# Recognizing a helical face of a Panagrolaimus BTB domain

A surface of exposed aliphatic and aromatic side chains, bordered by charges, poses a double problem: a binder must cover the nonpolar middle while accommodating the polar rim. Such a site, on a BTB domain-containing protein from Panagrolaimus, was the target of an 81-residue minibinder. All structures and binding effects described here were computed, not measured.

Target sequence: MGSGMKEAVENRIYIDDFTFEAVKLVIEYLYERNIRNKINEENAYELLHFADKYDVRGLKHVLQDVLMQKITVPNVCMFANMSITSNAHELRECCICFLLKCVGKSVIADVQALDDEISCEVGRRSLL

Starting binder: QSMEELLEEAEEELREIEHEFHHHHHHHHRLLRRAERLLRILEKIQKDGGGIRKPFIIVFNELIGELAKILAELAKIRHPQ

Predicted complex (target, then binder):
């Protein structure tokens, strides 16, 4: 490893943001294998990010479909924030609807970390 | 030695994937098999009990990133024929 290669490699590494595990699931998706059972809270962010960054609409739809079925009181703020970061509009709507049903009924642990866009929309809809 | 040889093998496989992607008219199943083979080499590196030495971590992450870009392009070419 020469000094020139070392410097070039170091600069490239700061652009790369995907793990081996995320790439593995993308390959399985491309083989048309069922990946729905392998999508979870631990890998959801990276996979949504991948699908959004590279505009892989089929994968983005599958990810949202799975995540919408997994919304819970403990995770809804995390999922809602993901939906903003990765432009996941279907998941965003589901999270907003879920949060509206929680008003006055459930304590949302991470509500202070909730993205302002989601908070404002929940507030607006609660007045209708 | 073994880590170095695995990384060199992975780099060579990536070059073959890039060549095939750009020059062989969308042979998607063959390209996916090569991508899976590259991923298996990277998996051996990741599971090495001695850990990945610092200079090799940089190369390892670069290979993952380049593979991800190629897979994304392949996914966008997902046309019926």

In the starting model, the binder's second helix lay against target F20, K24, I27, L30 and Y31. Its third helix reached target F18, F20, V23, V26, I27, L30, F50, Y54 and V56. Each trial made substitutions in the incumbent, the best binder so far, and was compared with it.

## The flanks of the two helices

Trial 1 changed L to E at position 42, and the predicted verdict was destabilizing for binding. The leucine had only grazed target F20, whereas the glutamate packed against it, and binder A35 and L74 gained contacts with target I27 and L30. More contact did not help, perhaps because a carboxylate is costly to shield from water beside an aromatic ring.

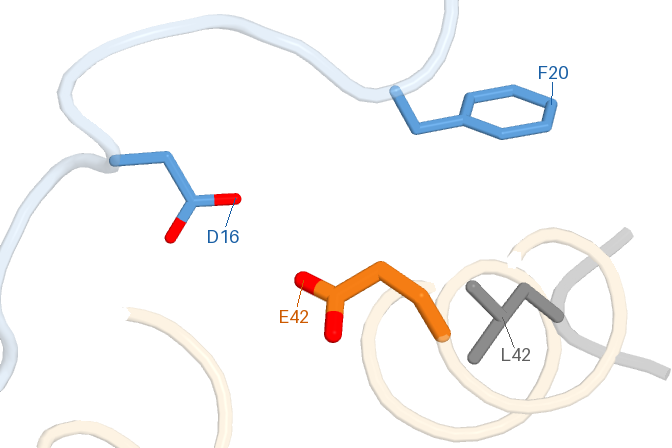
L to E at binder position 42, near target D16 and F20, with the old side chain gray, the new one orange and target residues blue, as in all close-ups. Here and below, any dashes link polar atoms that lie close in one sampled model; a bond that most other predictions lack is treated as absent in the text.

In trial 2, given R to K at position 78, predicted binding rose. Neither residue held a steady contact with the target, and both are positively charged, so the contacts offered no explanation. This variant became the incumbent.

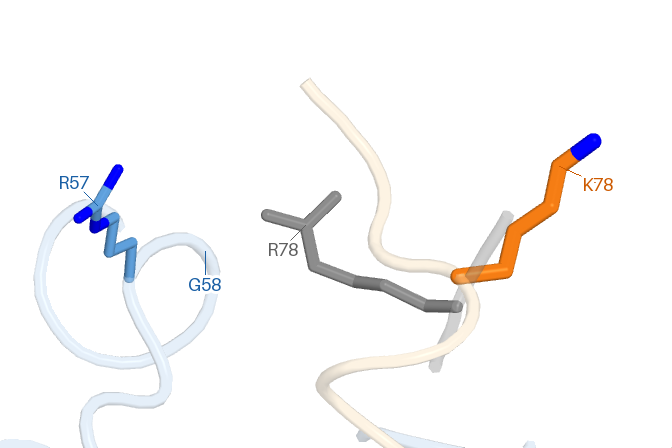
R to K at binder position 78, with target R57 and G58.

## The patch around target I27, L30 and Y31

Trial 3 combined L to P at position 32, L to N at 71 and L to F at 74, and the binder was expected to bind far less avidly than the incumbent. No reliable bound arrangement emerged. Binder L32 had covered target L30 and Y31, L71 had rested on target V26, I27 and L30, and L74 had brushed target L30. Proline disrupts helices and asparagine suits nonpolar surroundings poorly, but the blame could not be apportioned.

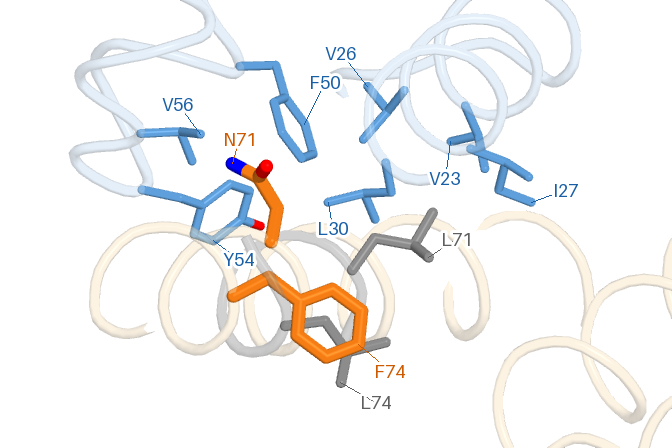
L to N at binder position 71 and L to F at 74, overlaid on the earlier pose, with target V26, I27, L30 and neighbors.

For trial 4, with E to V at position 36 and L to Y at 71, the computed strength of binding shrank sharply. The complex was again uncertain. Binder E36 had packed and hydrogen-bonded against target Y31 and formed a salt bridge with target R33. Valine could supply neither polar interaction, and tyrosine may have crowded the space that L71 had filled.

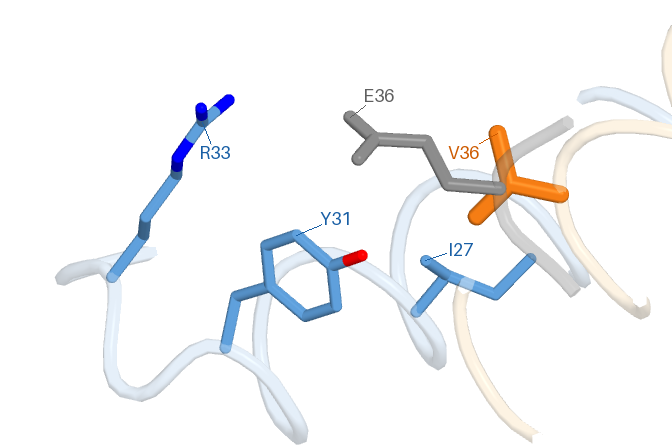
E to V at binder position 36, with target I27, Y31 and R33.

Per the model, L to R at position 71, in trial 5, probably impaired recognition severely. This substitution alone left the binder without a dependable placement. Target V26, I27 and L30 offer a charge no side-chain partner. Together with the asparagine and tyrosine variants, the result suggested a need for a nonpolar residue of about leucine's size.

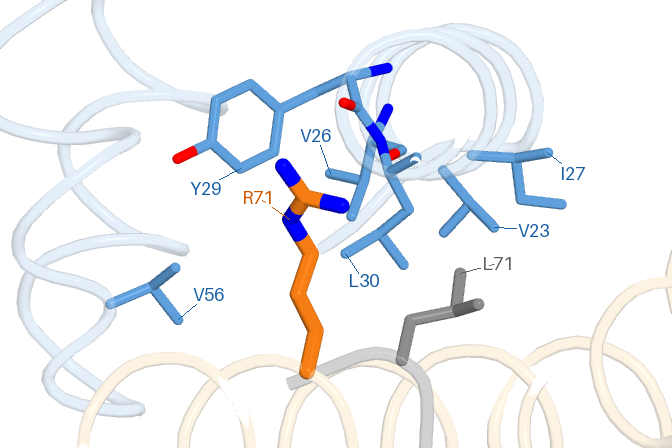
L to R at binder position 71, overlaid on the earlier pose, with target V23, V26, I27, L30 and neighbors.

Trial 6, with E to W at position 36, E to Y at 43 and E to L at 66, was a large predicted step backward. How it would dock remained unclear. Binder E36 had engaged target Y31 and R33, and E43 had lain on target F20, while E66 had no regular target partner. Added bulk or the loss of three negative charges could have been responsible.

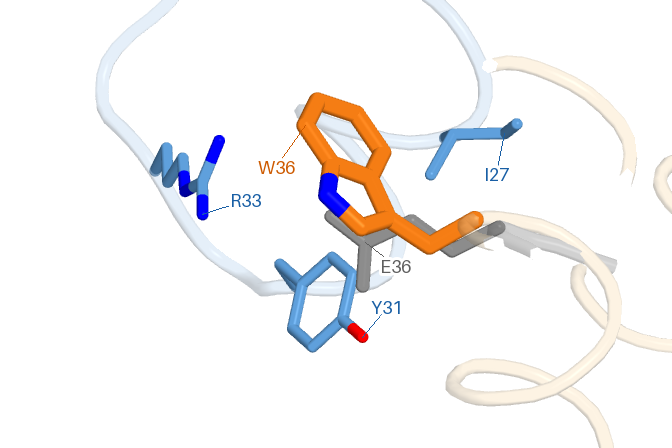
E to W at binder position 36, with target I27, Y31 and R33.

## The aromatic edges at target F20 and Y54

Trial 7 changed L to R at position 42, which was computed to be strongly destabilizing for binding. In this incumbent the leucine packed against target F20, but arginine scarcely reached it. Binder Q46 and I64 also left that ring, and E36 lost its salt bridge to target R33, although L74 gained contact with target L30. Since both charges had fared poorly, position 42 appeared to prefer a nonpolar side chain.

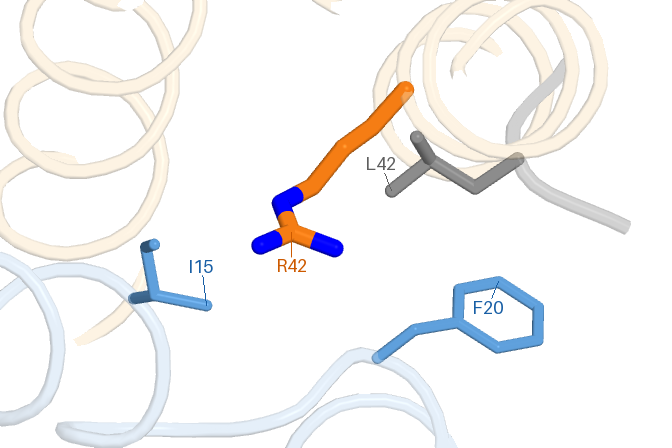
L to R at binder position 42, with target I15 and F20.

In trial 8, given L to N at position 38, K to A at 69 and L to I at 74, predicted binding dropped steeply. Position 69 still packed against target Y54, position 74 still grazed target L30, and position 38 had no lasting target contact in either form. Elsewhere, binder E36 lost its bridge to target R33 and L42 its packing on target F20. Asparagine may have disturbed the binder's own helices, though it was not tested alone.

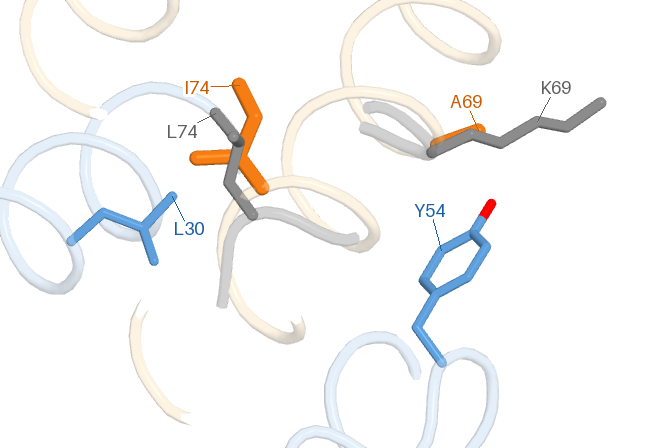
K to A at binder position 69 and L to I at 74, with target L30 and Y54.

The binder of trial 9, with Q to H at position 46, was expected to bind about as avidly as the incumbent. Histidine kept the packing on target F20 and added a hydrogen bond to target E21. Such a bond may merely replace one made with water. The substitution was not kept.

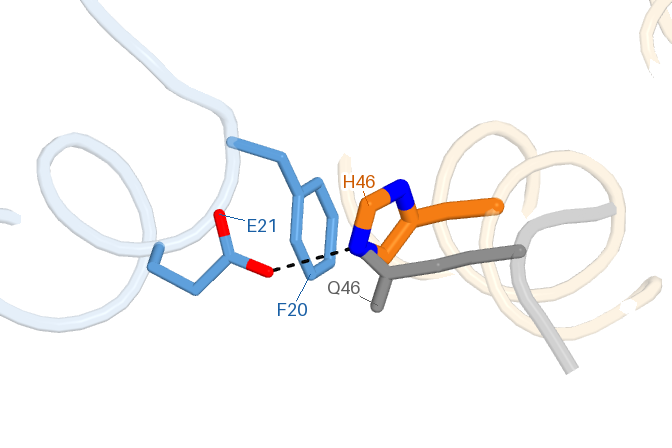
Q to H at binder position 46, with target F20 and E21.

For trial 10, with E to R at position 43, the modelled strength of binding persisted, and the incumbent stayed. Arginine packed against target F20, as glutamate had, and formed a salt bridge with target E21. Binder L74 gained contact with target L30, but L39 lost target I27 and A75 lost target V56. The position seemed to accept either charge, plausibly because both side chains have a hydrocarbon stem to lay on the ring.

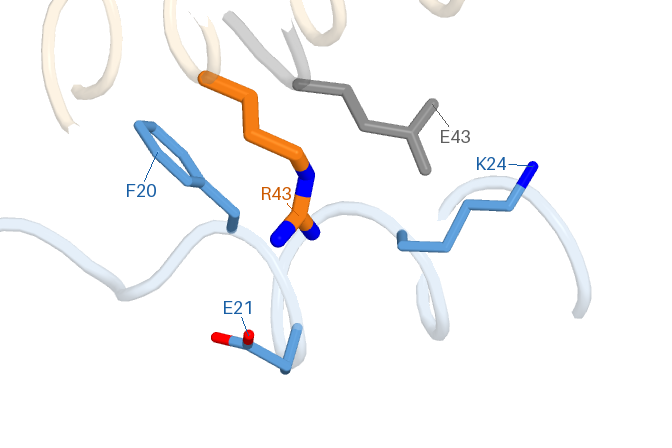
E to R at binder position 43, with target F20, E21 and K24.

## Target Y31 and the D17–F18 loop

Per the model, trial 11, with L to E at position 32 and A to S at 35, probably impaired recognition greatly. No trustworthy complex resulted. Binder L32 had covered target L30 and Y31, and A35 had lightly touched target I27. Both substitutions brought polar groups to a nonpolar patch, a likely but shared cause.

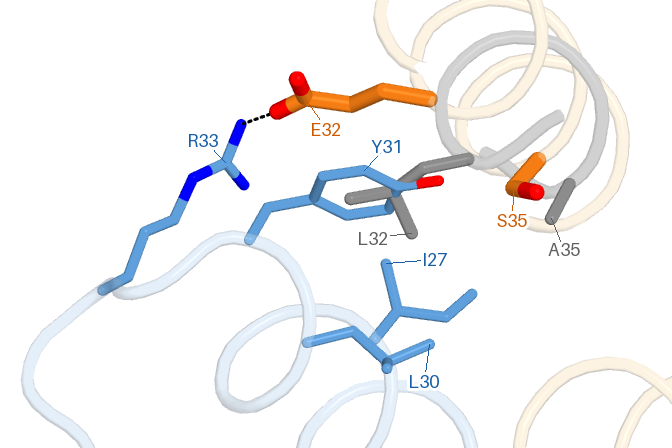
L to E at binder position 32 and A to S at 35, with target I27, L30, Y31 and R33.

Trial 12, with E to D at position 36 and G to N at 65, was a predicted improvement and became the incumbent. The shorter aspartate still packed against target Y31 but lost both the hydrogen bond to it and the salt bridge to target R33, so these were evidently dispensable here. Where glycine had made no steady contact, asparagine packed against target D17 and hydrogen-bonded to the backbone of target F18. That new anchor was a plausible source of the gain, but neither substitution was isolated.

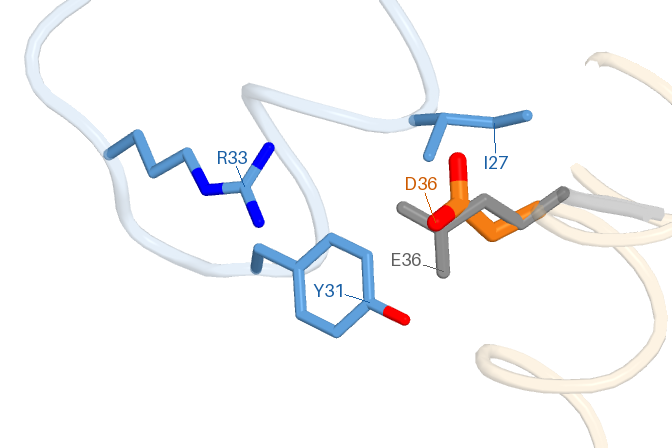
E to D at binder position 36, with target I27, Y31 and R33.

## The rim at target E21 and the third helix

Trial 13 revisited Q to H at position 46, and the computed verdict was neutral for binding. Histidine again lay on target F20 and bonded to target E21. Meanwhile binder K78 lost a hydrogen bond that, in this incumbent, it made to the backbone of target L30. The substitution was not adopted.

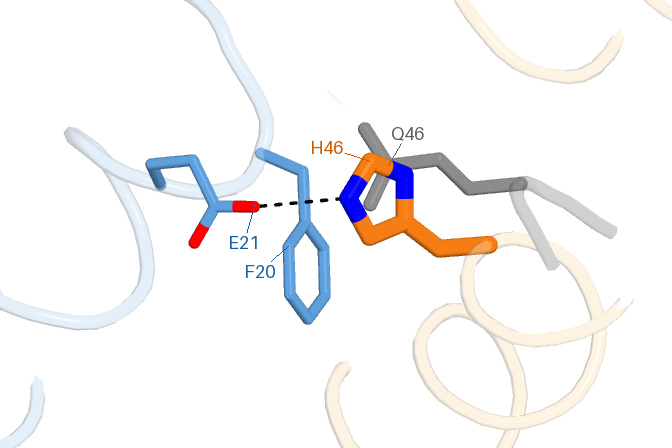
Q to H at binder position 46, with target F20 and E21.

In trial 14, given I to S at position 70, predicted binding fell. Neither residue consistently touched the target. Isoleucine may have supported the packing between the binder's helices, which a small polar serine would do poorly.

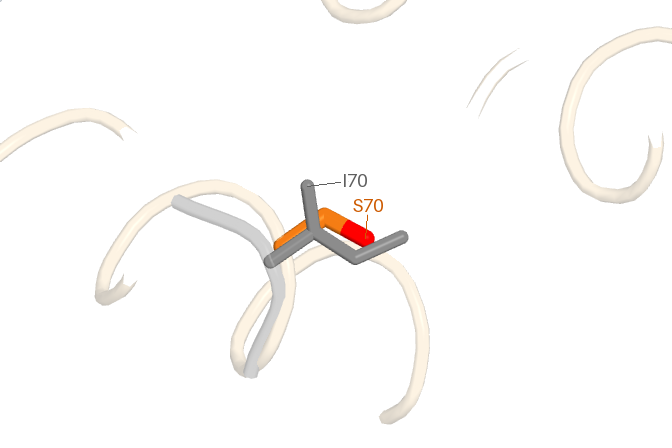
I to S at binder position 70, with the old binder overlaid on the new pose and no target residue near enough to draw.

Trial 15 combined Q to H at position 46, A to G at 72 and L to I at 74, and this binder was expected to bind more avidly than the incumbent, which it replaced. Histidine made its familiar contacts with target F20 and E21. Alanine had packed against target Y54, whereas glycine only skimmed target F50 and Y54, and position 74 still just brushed target L30. Binder I64 gained target T19 and A68 gained target F50, while L42 lost its packing on target F20. Removing a methyl group may have let the third helix settle differently. Histidine alone had twice been neutral, which pointed to the other substitutions or to the combination.

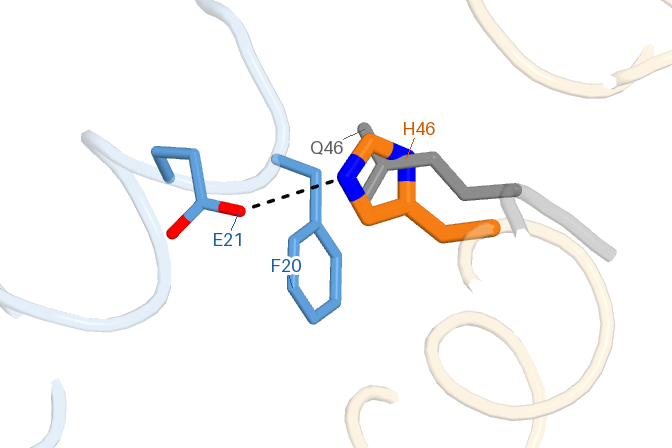
Q to H at binder position 46, with target F20 and E21.

For trial 16, with K to A at position 69, the predicted strength of binding held, and the incumbent was retained. Lysine had packed against target Y54, which alanine hardly touched, and contact with target F50 passed from binder A68 to L71. The long side chain seemed unnecessary. With isoleucine at 74 also tolerated, suspicion for trial 8 fell on L to N at position 38, although the backgrounds differed.

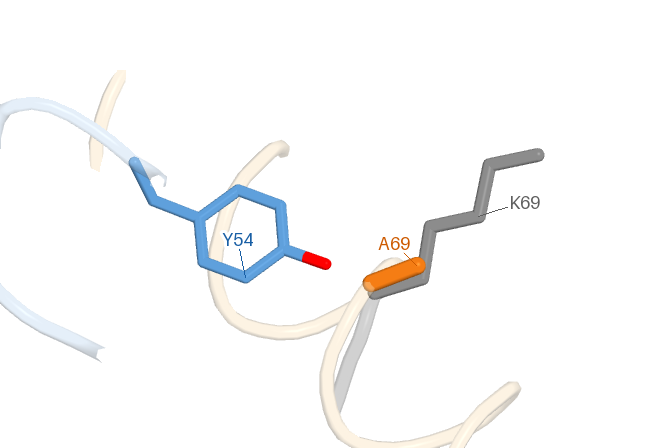
K to A at binder position 69, with target Y54.

## The whole interface

The best design came from trial 15 and carried D36, H46, N65, G72, I74 and K78. It had a confidently modelled interface and was predicted to bind far better than the starting design.

Final binder: QSMEELLEEAEEELREIEHEFHHHHHHHHRLLRRADRLLRILEKIHKDGGGIRKPFIIVFNELINELAKILGEIAKIKHPQ

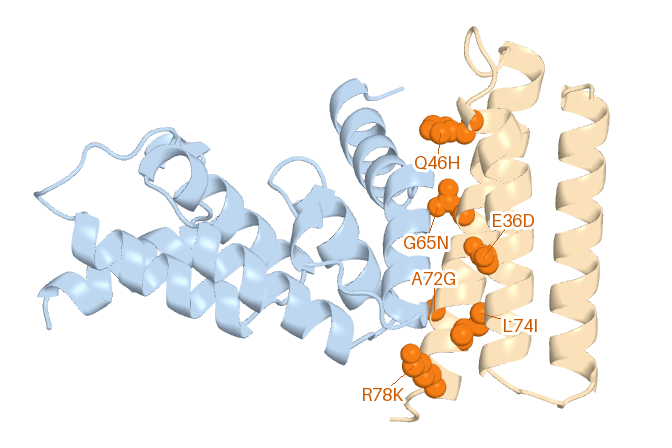
The final complex, with the target pale blue, the binder pale orange and side chains that differ from the start as orange spheres.

The predictions favored a nonpolar center, most clearly binder L71 against target V26, I27 and L30. Around it, binder L32 covered target L30 and Y31, L39 met target F20, K24 and I27, and I64, L67, A68 and A75 extended the packing, although none of these was varied alone.

At the rim, the favored design placed small polar side chains at binder positions 36 and 65, against target Y31 and the D17–F18 loop, and had glycine at 72. Its K78 bonded to the backbone of target L30 and paired with target E32. Binder positions 43, 46 and 69 tolerated the alternatives tried singly, and extra bonds to target E21 brought no predicted gain by themselves.

The predictions disfavored charge at binder positions 42 and 71 and, less conclusively, proline or charge at 32 and bulk at 36 or 71. They also favored keeping nonpolar residues at 70 and probably 38, even though neither steadily touched the target.